# Designing a minibinder against a DUF2237 domain-containing protein

Target, a DUF2237 domain-containing protein: MPFHPDPKINGLNVLGEPLASCCFSPITGYFRNGFCHTATTDLGQHTVCAEMTSEFLNFSQKVGNDLITPLPEHGFPGLQPGDFWCLCVTRWVEAYQNDMAPRVKLQACHQAVLAYVPLDLLMEYAV

Starting minibinder: NEEEAERVAFIIKAELERNGLEKEFRFANYAQLQKILEIFRKRLREEGISDEFIEIQLIFQFYL

Structure prediction before any mutation:
């Protein structure tokens, strides 16, 4: 399978521990396997396990990343407040820069996030 | 299919490198991302990939 997770990349979370699952209902992740796994083909870096809020979902829709409307052709059910989702890291950073960043499940955030956001900052947003 | 999705990802990755856009892409806001995605659309069409599959992959990669 050309899109299988790279074990070197997919083993650890931002805390240096085994990567925990993010969410299975809705099922999330680049591989739609419930984990914020990534690979070299995951150009969007779907590595931030974030808890959806009304505020973030509305902000995301306003700036052009509509996470509310279902897209059946992508197996995307639309998200509601309280759902967890593996966000593209740059969308989380954009939200942070606009004071709209959602909280994150640190155990389920892939260590690749640390190339964008220092751990101390992520810990301020821990669920 | 998974093979075609991987091919799309490799073509996009190569196009970023060819245009020297890696840093811009990494830090793009919504408007900047839209301009970069149009470069990707053009290149993917030249490779013979259907508009439907192009949009499925770009949404999947960059918005979901």
């Amino acid at each position: 399978m050309p899109f299988h997770p790279d074990p070197k990349i997919n083993g650890l979370n931002v805390l240096g521990e085994p990567l925990a699952s993010c969410c299975f209902s809705p099922i999330t992740g680049y591989f739609r396997n419930g984990f914020c796994h990534t690979a070299t083909t995951d150009l969007g870096q779907h590595t931030v396990c974030a808890e959806m809020t009304s505020e973030f979902l509305n902000f995301s829709q306003k700036v052009g990343n509509d996470l509310i409307t279902p897209l059946p052709e992508h197996g995307f059910p639309g998200l509601q407040p309280g759902d967890f989702w593996c966000l593209c890291v740059t969308r989380w950073v954009e939200a942070y820069q606009n004071d709209m960043a959602p909280r994150v499940k640190l155990q389920a955030c892939h260590q690749a996030v640390l190339a964008y956001v220092p751990l101390d900052l992520l810990m301020e947003y821990a669920v | 299919n998974e093979e075609e999705a991987e091919r799309v990802a490799f073509i996009i990755k190569a196009e970023l490198e060819r245009n020297g856009l890696e840093k811009e892409f990494r830090f793009a806001n919504y408007a900047q991302l839209q301009k970069i995605l149009e470069i990707f659309r053009k290149r993917l069409r030249e490779e013979g990939i259907s508009d439907e599959f192009i949009e499925i992959q770009l949404i999947f990669q960059f918005y979901l």

All structures and binding outcomes here were predicted by computation, not measured.

## 1. I12→M

The I12→M mutant was predicted to bind far more tightly than the starting design. In the binder's first helix, isoleucine had rested against target L43. Methionine only grazed that leucine, but binder F25, in the second helix, now settled against it. The flexible, unbranched methionine may have left room for this hydrophobic pairing. The mutant became the template, the best design so far, on which new substitutions were made.

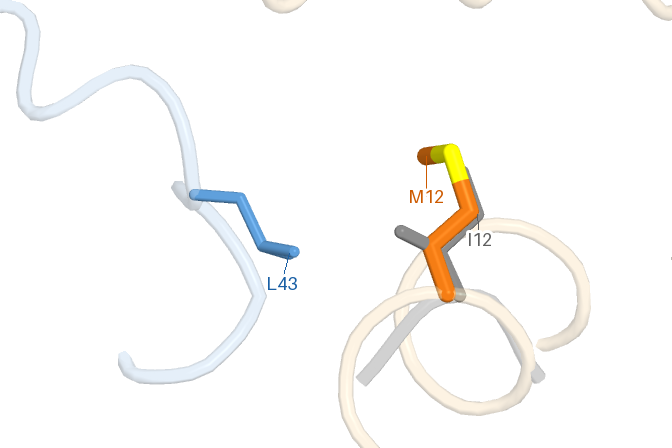
I12→M beside target L43, with the old side chain in gray, the new one in orange and the target residue in blue. These views use one predicted model apiece and draw its polar contacts as dashes; the discussion ignores those that don't recur across predictions.

## 2. R26→V

R26→V was a predicted loss, and the template kept its arginine. From the second helix, binder R26 had lain against target A115 and Y116 and hydrogen-bonded to the A115 backbone. Valine, short and unable to donate a side-chain hydrogen bond, reached only Y116. The missing bond probably outweighed a new contact between binder E6 and target T41.

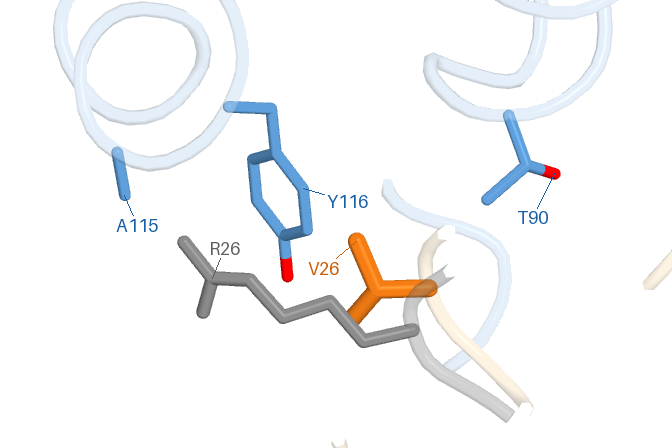
R26→V with target T90, A115 and Y116.

## 3. F25→Q

With F25→Q, the design became a far poorer predicted binder and was dropped. Phenylalanine had covered target L43, whereas glutamine merely brushed target A115 and Y116. Binder R26 also lost its hydrogen bond to target A115, as did the backbone of binder A28 to target R91. This suggested that the hydrophobic ring helped position the whole neighboring segment.

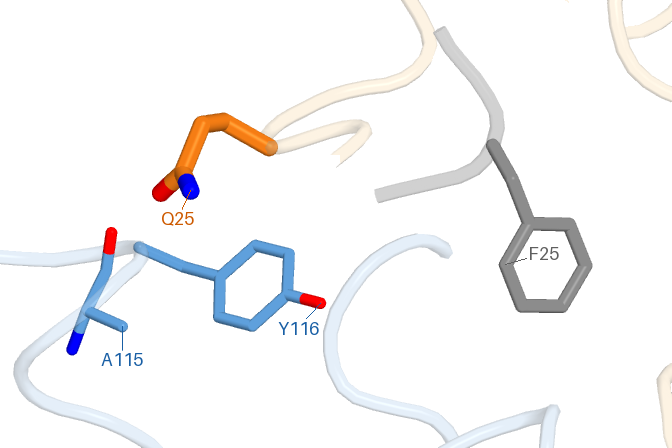
F25→Q near target A115 and Y116, with the old binder laid onto the new pose.

## 4. A9→T

The A9→T mutant was predicted to bind more weakly, so alanine stayed. In the first helix, alanine had sat against target T41; threonine kept that contact and also reached target L43. The contacts did not explain the loss, though threonine's branched side chain generally suits a helix less well.

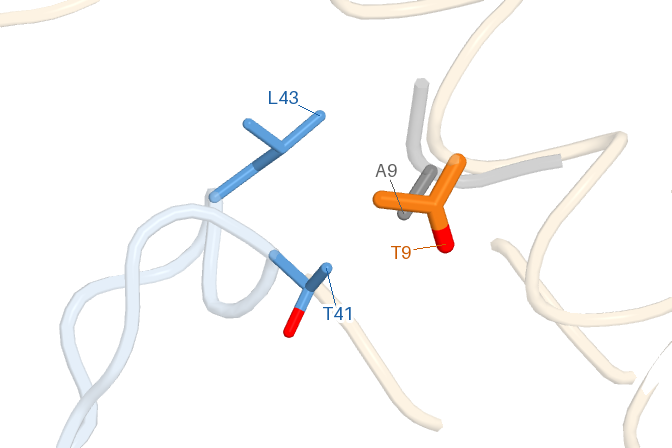
A9→T next to target T41 and L43.

## 5. E6→D

E6→D left predicted binding about the same and was not adopted. Glutamate in the first helix had skimmed target T41, and the shorter aspartate made fuller contact while keeping the negative charge. A closer fit at this spot apparently added little.

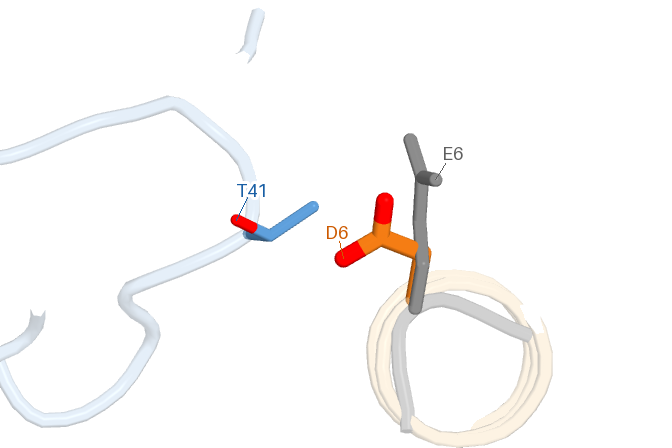
E6→D beside target T41.

## 6. N29→K

N29→K produced a poorer predicted binder, which was set aside. The asparagine, in the loop after the second helix, had lain at the fringe of target R91 and E94. Lysine leaned against E94, but nearness to an opposite charge brought no net benefit. Repulsion from the positive R91 was one possible reason.

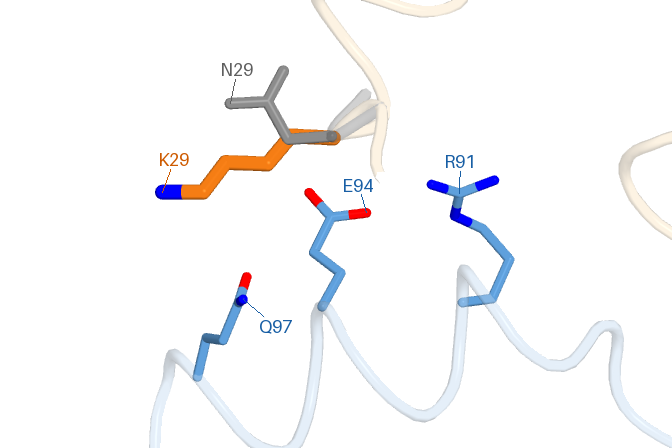
N29→K among target R91, E94 and Q97.

## 7. F60→Y + F62→E

Together, F60→Y + F62→E caused a large predicted loss, and neither was kept. In the template's fourth helix, F60 had rested on target Y30 and bonded through its backbone to target H46, while F62 covered target L43 and G44. The mutant could not be placed reliably on the target, so its contacts were unknown. A charge facing L43 may have been costly, but the added hydroxyl at position 60 could also have contributed.

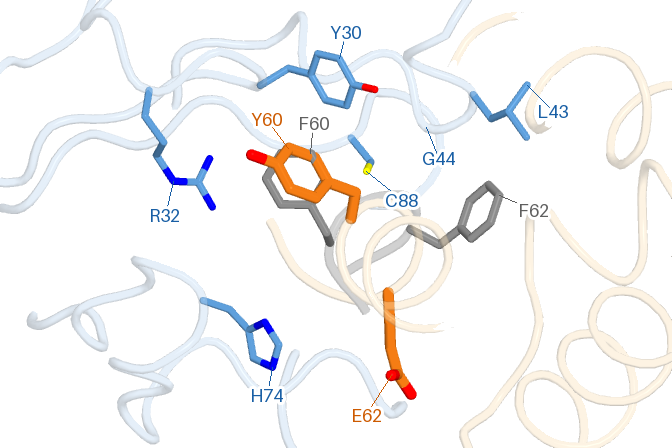
F60→Y + F62→E with target Y30, R32, L43, G44, H74 and C88.

## 8. F25→W + Q61→S

The F25→W + Q61→S mutant was predicted to bind far more weakly, and the template stood. Binder Q61, in the fourth helix, had touched target L43 and hydrogen-bonded to target Y30 and the backbone of T41, L43 and G44. Serine managed only a backbone-to-backbone bond with G44. Tryptophan kept position 25 against L43 and extended to G44, which binder F62 no longer contacted. Losing the glutamine network seemed the likelier cause, although crowding by tryptophan could not be excluded.

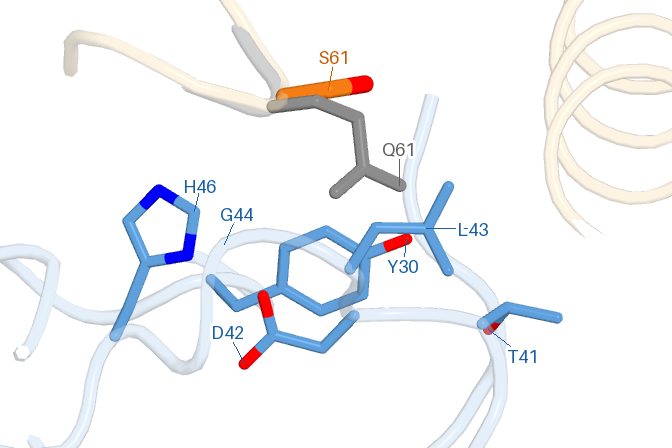
Q61→S with target Y30, T41, D42, L43, G44 and H46.

## 9. F10→Q + A28→F

A predicted loss followed F10→Q + A28→F, so both were discarded. In the first helix, glutamine met target T41 as phenylalanine had. Binder loop residue 28 still bonded to target R91 through its backbone. These unchanged contacts neither explained the result nor showed which substitution was responsible.

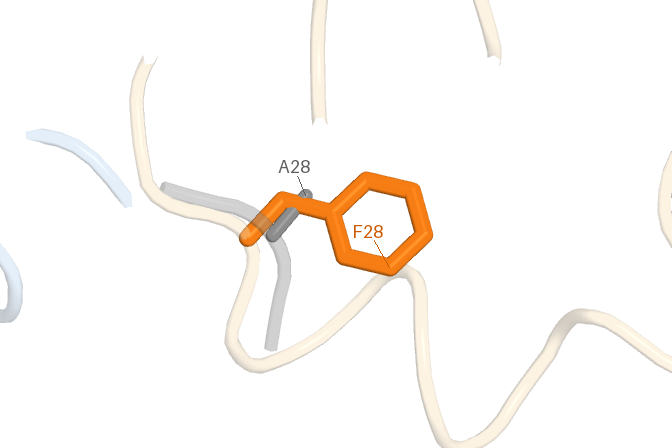
A28→F, with no target residue close enough to be drawn.

## 10. F60→H

F60→H gave a better predicted binder and became the new template. Like phenylalanine, histidine lay against target Y30 and kept the backbone bond to target H46. Its side chain also hydrogen-bonded to the backbone of target Y30. A ring that could both cover the surface and satisfy a polar group probably accounted for the gain, even though binder Y63 no longer nestled against target N65.

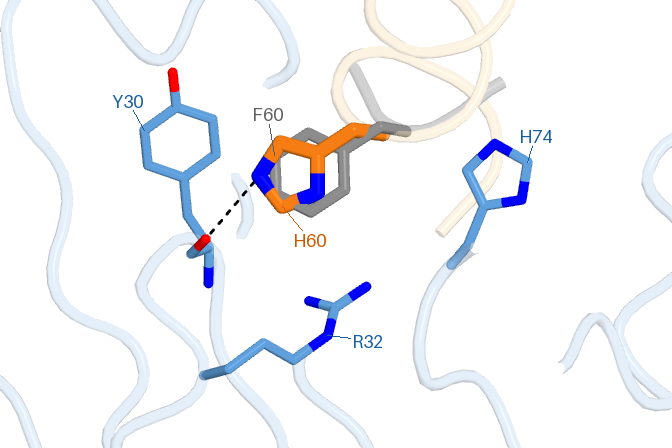
F60→H near target Y30, R32 and H74.

## 11. Y30→F + I56→K

With the binder substitutions Y30→F + I56→K, the design was predicted to bind more tightly, and both entered the template. In the third helix, binder F30 kept the tyrosine's contacts with target V63, G64, N65 and R91 and its backbone bond to target E94, giving up the hydroxyl's bond to G64. In the fourth helix, K56 largely withdrew from target H74, which isoleucine had contacted.

Meanwhile, binder Y63 regained its fit against target N65, with a backbone hydrogen bond. That recovery may have outweighed the lost contacts, but neither substitution could be credited alone.

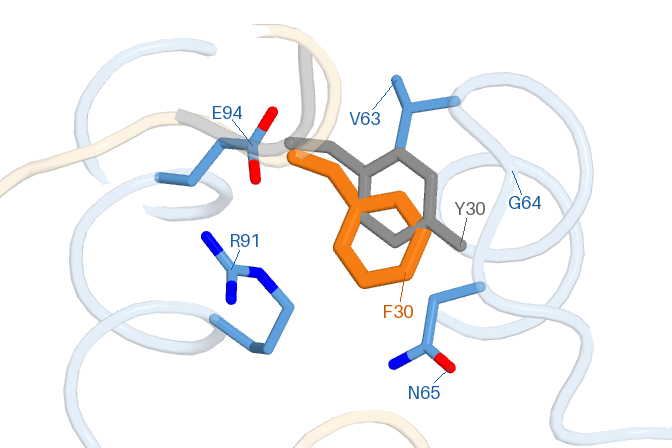
Binder Y30→F with target V63, G64, N65, R91 and E94.

## 12. F62→A + L64→D

F62→A + L64→D made a far poorer predicted binder and went no further. Alanine gave up the ring's hold on target L43 and G44 and scarcely reached target R91. The binder's terminal L64 had nestled among target L71, H74 and F76, its backbone bonded to target W85. Of these partners aspartate retained only F76, while adding a salt bridge to target R32 and a hydrogen bond to target H46. Binder Q61 also lost contact with target D42. The new polar bonds apparently could not repay the lost hydrophobic burial, though the two substitutions were not tested separately.

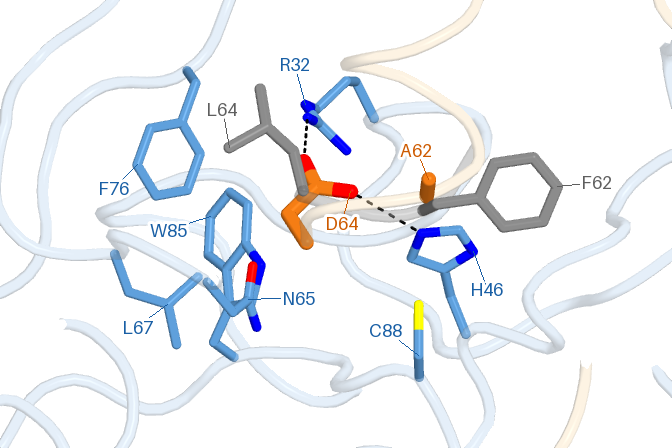
F62→A + L64→D with target residues including R32, H46, F76 and W85.

## 13. A28→S

Predicted binding was essentially unchanged by A28→S, and the template kept alanine. Both residues hydrogen-bonded to target R91 through the loop's backbone, which probably explained why exchanging one small side chain for another mattered so little.

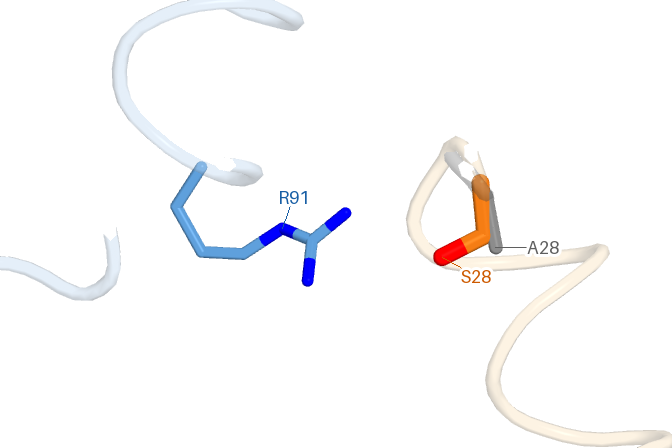
A28→S beside target R91.

## 14. N29→T

N29→T brought neither a predicted gain nor a loss and was not carried forward. In this template the loop asparagine rested against target E94, and threonine did likewise. A small, neutral polar residue seemed acceptable where the long, charged lysine had been unfavorable.

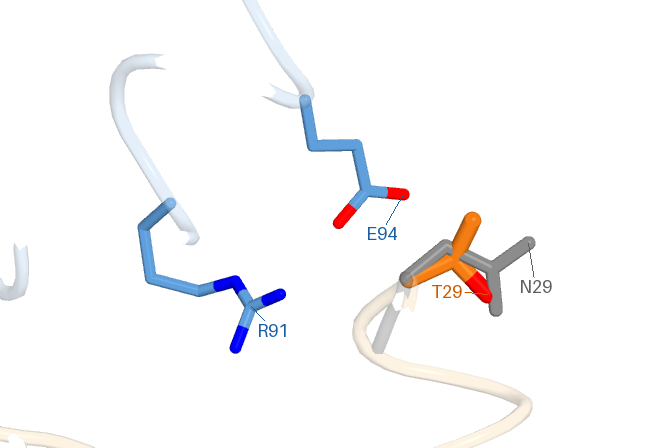
N29→T near target R91 and E94.

## 15. R26→Y + I59→R

The R26→Y + I59→R mutant was predicted to bind more weakly and was dropped. Tyrosine stayed against target Y116 but lacked arginine's bond to the target A115 backbone. In the fourth helix, R59 kept isoleucine's contact with target H74 and added target L71. The parallel with R26→V pointed to the missing hydrogen bond, although a charge beside L71 might also have hurt.

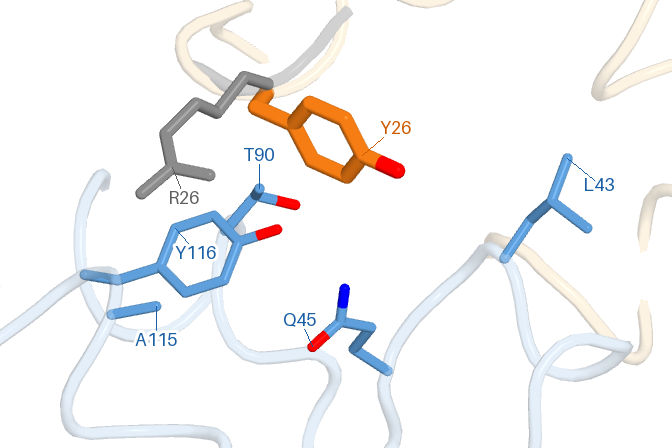
R26→Y with target L43, Q45, T90, A115 and Y116.

## 16. E6→I

E6→I made no appreciable difference to predicted binding, so glutamate remained. Isoleucine preserved the contact with target T41 and also reached target F3. Since acidic and hydrophobic side chains fared alike, this first-helix position appeared to contribute little.

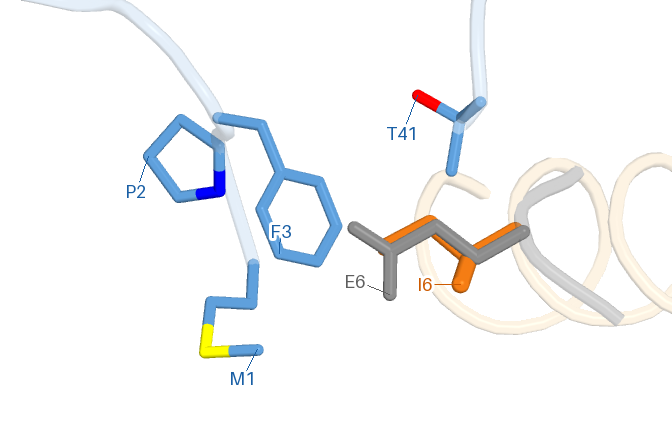
E6→I with target M1, P2, F3 and T41.

## The final design and what the target favored

The best design carried I12→M + Y30→F + I56→K + F60→H. It had a confidently modelled interface and was predicted to bind far more tightly than the start.

Final sequence: NEEEAERVAFIMKAELERNGLEKEFRFANFAQLQKILEIFRKRLREEGISDEFIEKQLIHQFYL

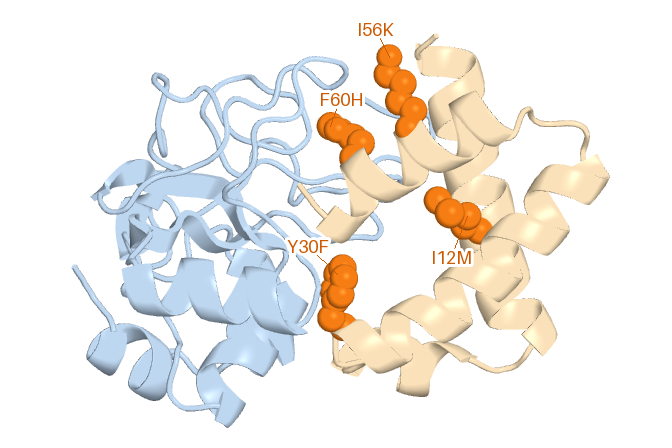
The final complex, with the target in pale blue, the binder in pale orange and the side chains that differ from the start as orange spheres.

The predictions favored hydrophobic cover for target L43, supplied by a flexible M12 and aromatic F25 and F62 on the binder. In the binder's fourth helix, they favored a hydrogen-bonding ring, H60, against target Y30. Evidence from paired substitutions also supported Q61, long enough to bond along the target's T41–G44 loop, a nonpolar L64 among target L71, H74 and F76, and F30 beside target V63. Binder R26 was preferred for what seemed to be its reach to the target A115 backbone, while binder A28 and Y63 supplied backbone bonds to target R91 and N65.

Binder position 6 was tolerant, and positions 28 and 29 accepted small neutral residues. The predictions disfavored glutamine at 25, threonine at 9, lysine at 29 and the replacements tried for R26, as well as the double mutants that shortened Q61 or put small or acidic residues in place of F62 and L64. Added contacts alone did not ensure a predicted gain; a new hydrogen bond was favored where it preserved the residue's existing fit, as at H60.